Designing a helical minibinder against a Sphingomonadales MarR family regulator

The site on this MarR family transcriptional regulator mixes exposed leucine, methionine and aromatic side chains with charged and polar ones. A binder has to cover the greasy surface without burying those polar groups unpartnered. All structures and binding outcomes here are computed predictions, with no experimental affinity data behind them.

Target sequence: MTDLDQLSTEFGSLFLRMHRLLDRRMSASGASFARTKLLMYVHRHGPARAADIAELFSLAPRTVTEALDGMERDGLVVREPDARDRRVKRISITPAGKRAIETTEPIRARLVELIFGTLDVQERAQLSGIVEKLAVAVAREEGDAGLACSAPEQG

Starting binder sequence: SNYDDLSLDELARILRFQLAILKFFSSITKKEIAEAGDDSEEIRRYLRFFQGMEAVHSKALEAAAKVKSDEERADMEERMRLIIDSFEIEMSL

Predicted structure:
């Protein structure tokens, strides 16, 4: 494994460990990681079918159905017949569902403070510069692949 | 959406990029299992999740290569945009 391969692996591993940590923290606070991503999808692409959600997120259909049933009981989504085929149910987000997405942001923010707060001001500036340099390289490769979008707004 | 005006070929390039990332994450997860000797349910769940999304991306790319008609192209473009966004939602959490 080259030094670049090792560095890449360390960066990817850190991301995945942080992602799993966020998942655990959301679950501990009663906010489901799975529920939140389903709500985000329905918010952006609703009205949506449960089968499409299950396929797109590679989730078992029963897992999606149980989550949607719970979210409907909690008033976060509604199920309505499809305008073109009444046998098909479509899921749309409610105002309460939008607020539920928003309530997860403090959890993310606290994790960010916990992890990145271990860095002092100089270290944070250095890391920001490094990340920006890598982001430029990524944007160049995205442009070479013929992607329509320029680099996304800050992440 | 940023992807509404993209052609089938442009969407396929994005999917290939996302697929490469998913394969990289699968590789890292497999290494964690093998090297740590920890075959926890959490880590196995993540491996299954990444491999599942790899399959979703791969299947869409295979189907896109077989598109013949304008109707098939439009349907495939819509499906590919949804796959791209589901990946972005996952990574934004």
């Amino acid at each position: 494994m080259t030094d670049l391969d090792q560095l890449s692996t360390e960066f990817g591993s850190l991301f995945l460990r942080m992602h799993r940590l966020l998942d655990r923290r959301m679950s501990a606070s009663g906010a489901s990681f799975a529920r939140t991503k389903l709500l985000m999808y329905v918010h952006r692409h609703g009205p949506a079918r449960a089968a499409d959600i299950a396929e797109l997120f590679s989730l078992a259909p029963r897992t999606v159905t149980e989550a949607l049933d719970g979210m409907e009981r909690d008033g976060l989504v509604v199920r309505e017949p499809d305008a073109r085929d009444r046998r098909v149910k479509r899921i749309s987000i409610t105002p309460a569902g939008k607020r539920a997405i928003e309530t997860t942001e403090p959890i993310r923010a606290r994790l960010v403070e916990l992890i990145f707060g271990t860095l002092d001001v100089q270290e944070r500036a250095q890391l920001s510069g490094i990340v920006e340099k890598l982001a430029v390289a990524v944007a160049r490769e995205e442009g070479d692949a013929g992607l329509a979008c320029s680099a996304p707004e800050q992440g | 959406s940023n992807y509404d005006d993209l052609s089938l070929d442009e969407l396929a390039r994005i999917l290939r990029f996302q697929l490469a990332i998913l394969k990289f994450f699968s590789s890292i997860t497999k290494k964690e299992i093998a090297e740590a000797g920890d075959d926890s349910e959490e880590i196995r769940r993540y491996l299954r999740f990444f491999q599942g999304m790899e399959a979703v991306h791969s299947k869409a790319l295979e189907a896109a290569a077989k598109v013949k008609s304008d109707e098939e192209r439009a349907d495939m473009e819509e499906r590919m945009r949804l796959i791209i966004d589901s990946f972005e939602i996952e990574m934004s959490l």

The binder has three helices. Each candidate is a mutation of the parent, meaning the best design so far, and is compared with it.

1. E10Q neutralizes binder Glu10, which sits in helix 1 and only grazes target Gly146 and Leu147. Our model suggests that E10Q does not affect recognition of the target, so the parent stays. Gln10 brushes the same residues and target Ala148, probably too lightly for charge to matter.

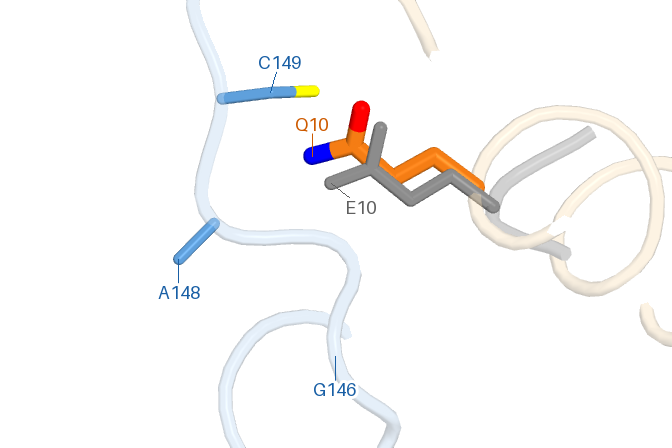
E10Q near target Gly146, Ala148 and Cys149, with the old side chain gray, the new one orange and target residues blue. Each close-up shows one of several predicted models, with close polar atoms joined by dashes; the description keeps to bonds found in a majority of the models.

2. L6H replaces Leu6, a binder loop residue with no lasting target contact. Predicted affinity for the L6H variant stays the same, and the mutation is dropped. His6 finds no steady partner either, so the position appears to lie outside the interface.

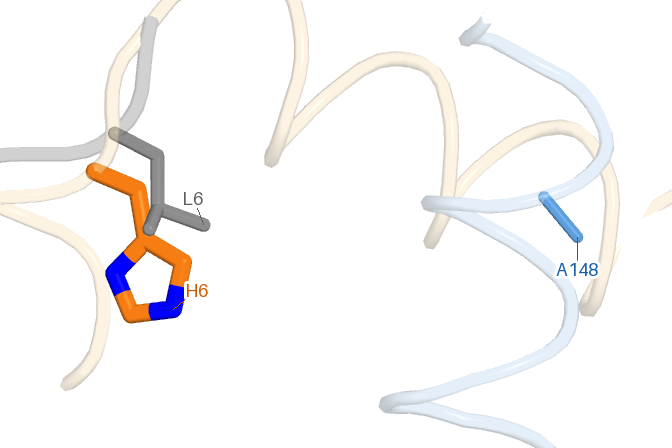
L6H with target Ala148.

3. L93T changes the binder's last residue, which rests against target Phe33, Lys37 and Met40. The prediction for L93T is a probable wash, and Leu93 stays. Thr93 keeps those neighbors and adds a backbone hydrogen bond to target Arg108, while binder Glu90 loses one to target His19. These shifts may cancel.

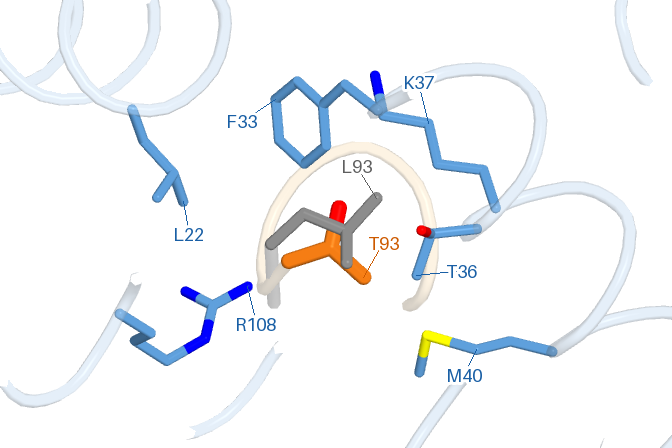
L93T among target Phe33, Lys37, Met40 and Arg108.

4. I28T puts a hydroxyl into binder helix 1, where Ile28 lies against target Gly12, Ser13 and Leu16. Under I28T, predicted affinity moves downward, and the parent is retained. Thr28 touches the same residues, but a smaller, more polar side chain probably covers them less well. The salt bridge from binder Arg45 to target Asp23 also disappears.

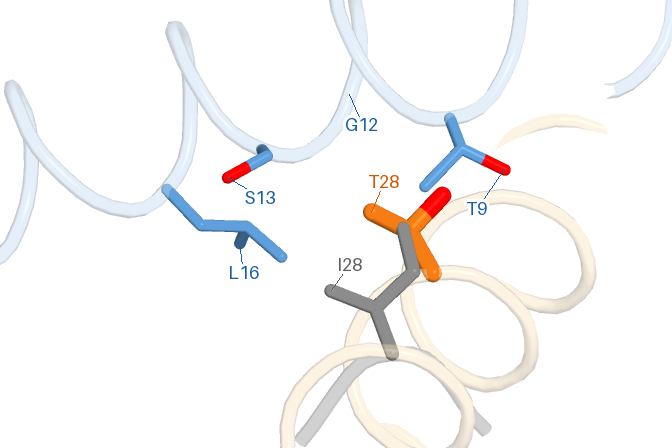
I28T beside target Thr9, Gly12, Ser13 and Leu16.

5. I43L shifts the branch point of Ile43, a residue in binder helix 2 without a steady target contact. Our model suggests that I43L enhances recognition of the target, and this candidate becomes the parent. Leu43 reaches target Arg20, and binder Glu32 gains a hydrogen bond to target Ser13, although binder Tyr46 loses one to target His19. Branching farther from the backbone likely helps leucine meet the arginine's aliphatic stem, and it generally suits a helix too.

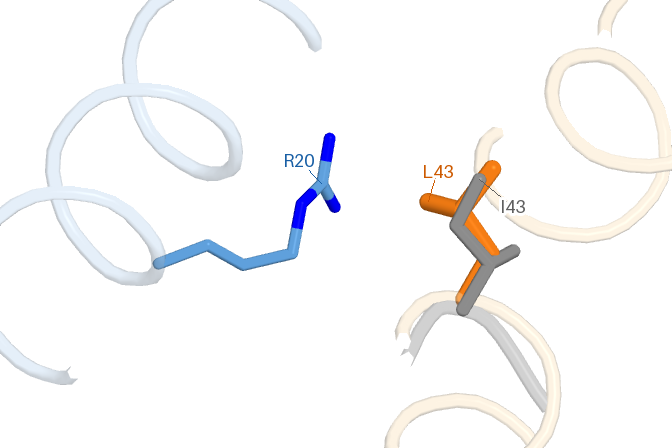
I43L next to target Arg20.

6. E10R reverses the charge of binder Glu10, which has no persistent target contact in this parent. Predicted affinity for the E10R variant is unchanged, so Glu10 remains. Arg10 only skims target Ala145, while the binder's last two residues gain backbone hydrogen bonds to target Arg108. With acidic, neutral and basic residues faring alike, position 10 seems indifferent to charge.

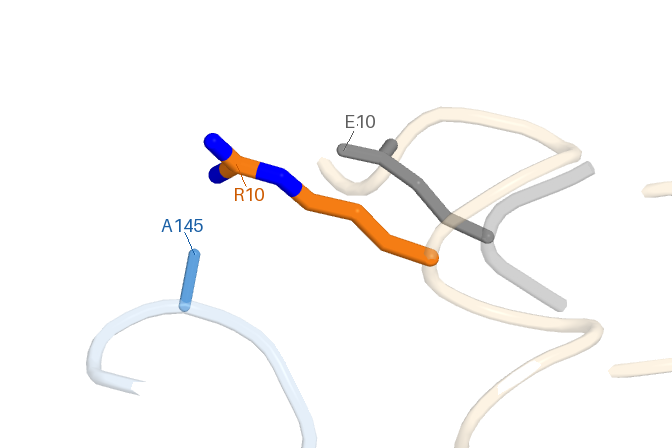
E10R near target Ala145.

7. I14V shortens Ile14 in binder helix 1, which leans on target Leu147. I14V is a probable wash in the model and is not kept. Val14 has no steady target contact, suggesting that the link to Leu147 contributes little.

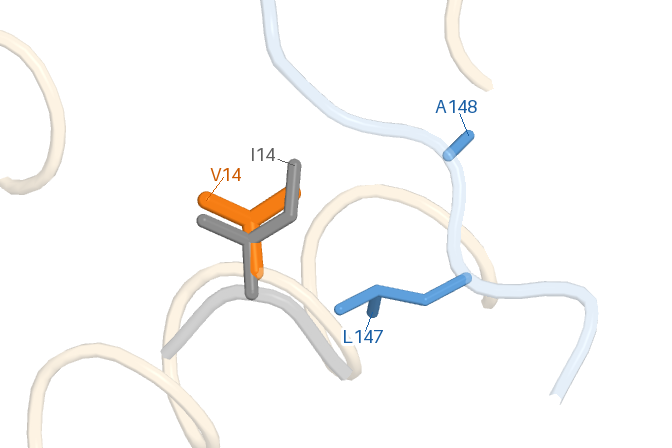
I14V near target Leu147 and Ala148.

8. Y46W enlarges Tyr46 in binder helix 2, which lies against target His19 and Arg20 and hydrogen-bonds to target Asp23. Under Y46W, predicted affinity does not move, and Tyr46 stays. Trp46 spreads over those residues and target Phe33 but lacks the hydrogen bond, and binder Glu42 ends up near the like-charged Asp23. Broader coverage may offset the poorer polar pairing.

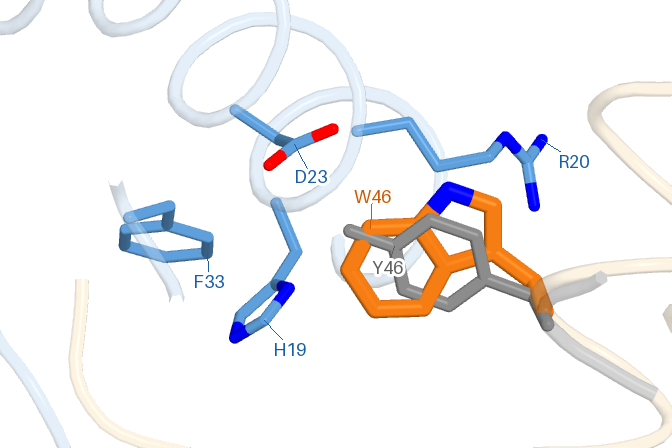
Y46W among target His19, Arg20, Asp23 and Phe33.

9. S86V removes the hydroxyl of Ser86 in binder helix 3, which touches target Leu56 and Phe57 and hydrogen-bonds to the Leu56 backbone. Our model suggests that S86V improves recognition of the target, and it joins I43L in the parent. Val86 gives up the hydrogen bond but nestles against target Tyr41 as well as Leu56 and Phe57. Filling this hydrophobic patch is probably worth more than the lost bond. Contacts also shift elsewhere: binder Glu42 gains a salt bridge to target Arg20, and binder Tyr46 loses its hydrogen bond to target Asp23.

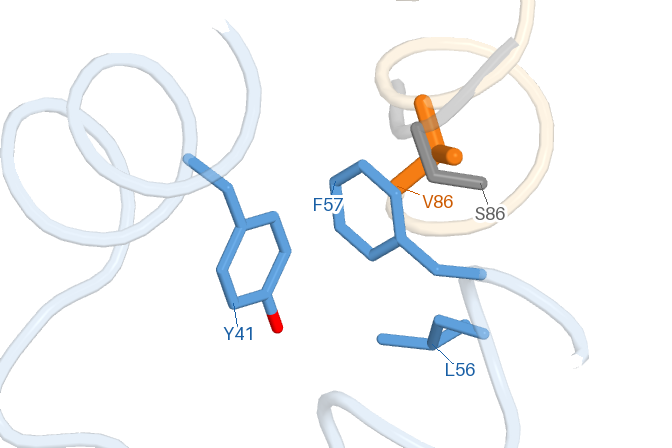
S86V with target Tyr41, Leu56 and Phe57.

10. R13A truncates Arg13 in binder helix 1, which rests on target Ala145. Predicted affinity for the R13A variant holds level, and the parent is unchanged. Ala13 makes only glancing contact with target Ala145 and Gly146, so the long side chain seems dispensable for binding.

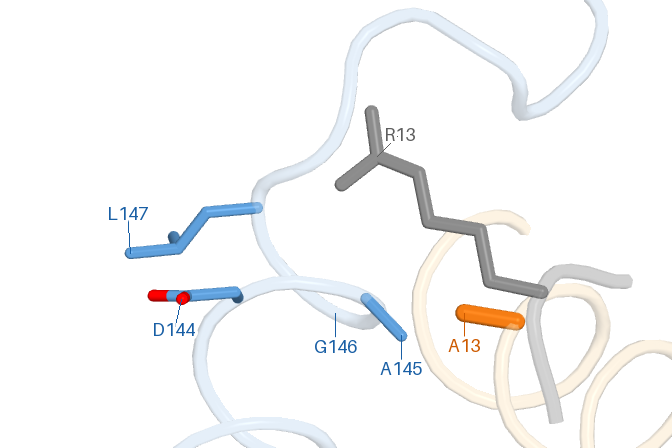
R13A near target Asp144, Ala145, Gly146 and Leu147.

11. I89W introduces a bulky ring into binder helix 3, where Ile89 sits among target Lys37, Met40, Tyr41 and Arg44. The prediction for I89W is a probable impairment, and a large one, so Ile89 stays. Trp89 still meets Lys37 and Met40 but loses Tyr41 and Arg44. The rigid indole is likely too big to settle into the space that isoleucine fills.

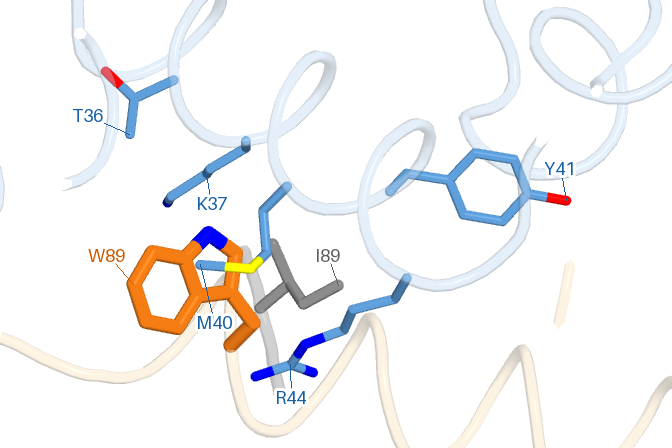
I89W among target Thr36, Lys37, Met40, Tyr41 and Arg44.

12. S92A takes the hydroxyl from Ser92, in the binder's terminal loop, which lightly brushes target His19 and Phe33. Under S92A, computed affinity stays put, and the mutation is set aside. Ala92 grazes the same residues and target Arg108, so the hydroxyl apparently does little here.

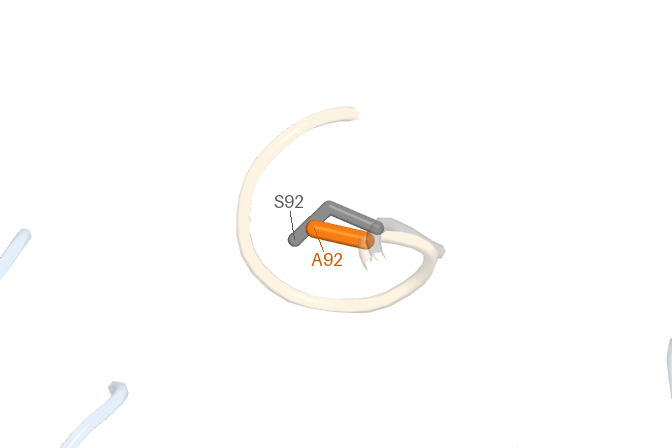
S92A, with no target residue close enough to draw.

13. R79K alters Arg79 in binder helix 3, which forms a salt bridge with target Glu55. Our model suggests that R79K leaves recognition of the target unchanged, and Arg79 is retained. Lys79 makes the same bridge, so either positive group seems to serve.

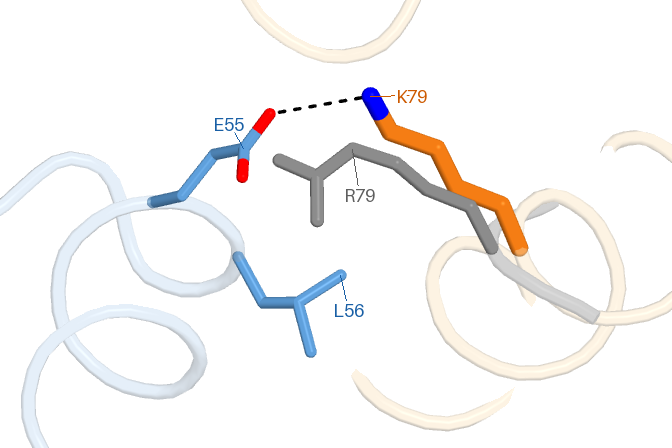
R79K beside target Glu55 and Leu56.

14. I14V is applied to the current parent, in which binder Ile14 just reaches target Ala145. Predicted affinity for this variant stays the same, and the mutation is not adopted. This time Val14 contacts target Leu147. That contact comes and goes without changing the outcome, suggesting a loose edge of the interface.

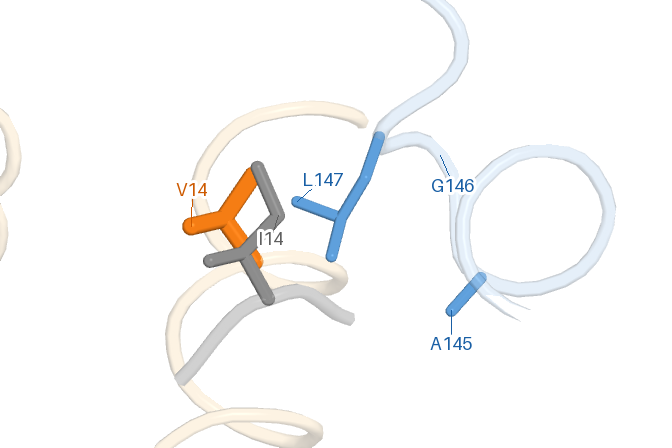
I14V near target Ala145, Gly146 and Leu147.

15. F49W enlarges Phe49 in binder helix 2, which makes faint contact with target Lys37. F49W is predicted to be a probable wash, and the parent stands. Trp49 lies against target His19, while the binder's contacts around target Gly12 and Leu16 reshuffle. Gains and losses may balance.

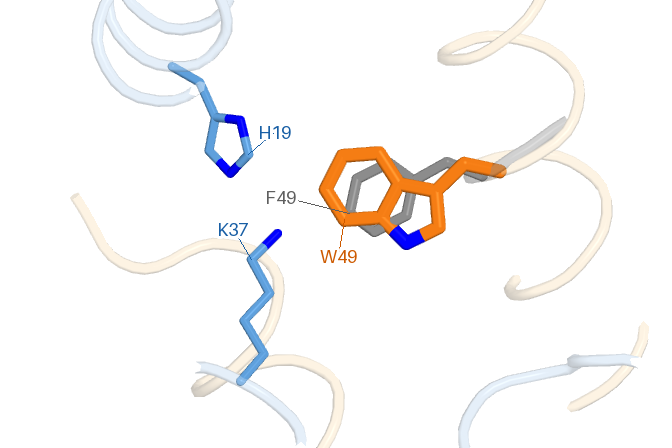
F49W with target His19 and Lys37.

The best design overall is I43L/S86V. It is predicted to bind far better than the starting binder, and its interface is modelled with confidence.

Final binder sequence: SNYDDLSLDELARILRFQLAILKFFSSITKKEIAEAGDDSEELRRYLRFFQGMEAVHSKALEAAAKVKSDEERADMEERMRLIIDVFEIEMSL

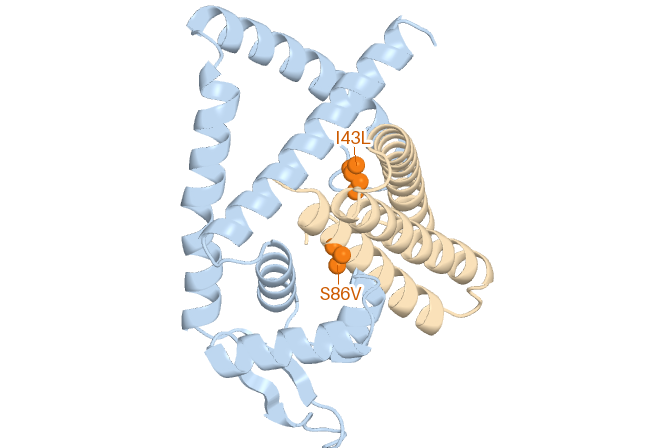
The final complex, with the target pale blue, the binder pale orange and the mutated side chains as orange spheres.

The predictions favor well-fitted aliphatic side chains at four binder positions: valine at 86 against target Tyr41, Leu56 and Phe57; isoleucine at 89 between target Lys37 and Arg44; leucine at 43 against target Arg20; and isoleucine at 28 along the target helix bearing Ser13. Position 46 accepts tyrosine or tryptophan over target His19 and Arg20. Binder Phe25 and Phe50, never mutated, cover target Phe15 and Leu16.

Complementary charges surround this packing in the final model. Binder Glu32 and Glu42 pair with target Arg20, binder Asp85 with target Arg44, and binder Glu90 with target Lys37. Binder Arg45 meets target Asp23, and either arginine or lysine at binder position 79 meets target Glu55. Whether these charges are required is untested.

The predictions argue against polar residues such as threonine at binder position 28 or serine at 86, and most strongly against tryptophan's bulk at 89. The mutations tried at binder positions 6, 10, 13, 14, 49, 92 and 93 make little predicted difference.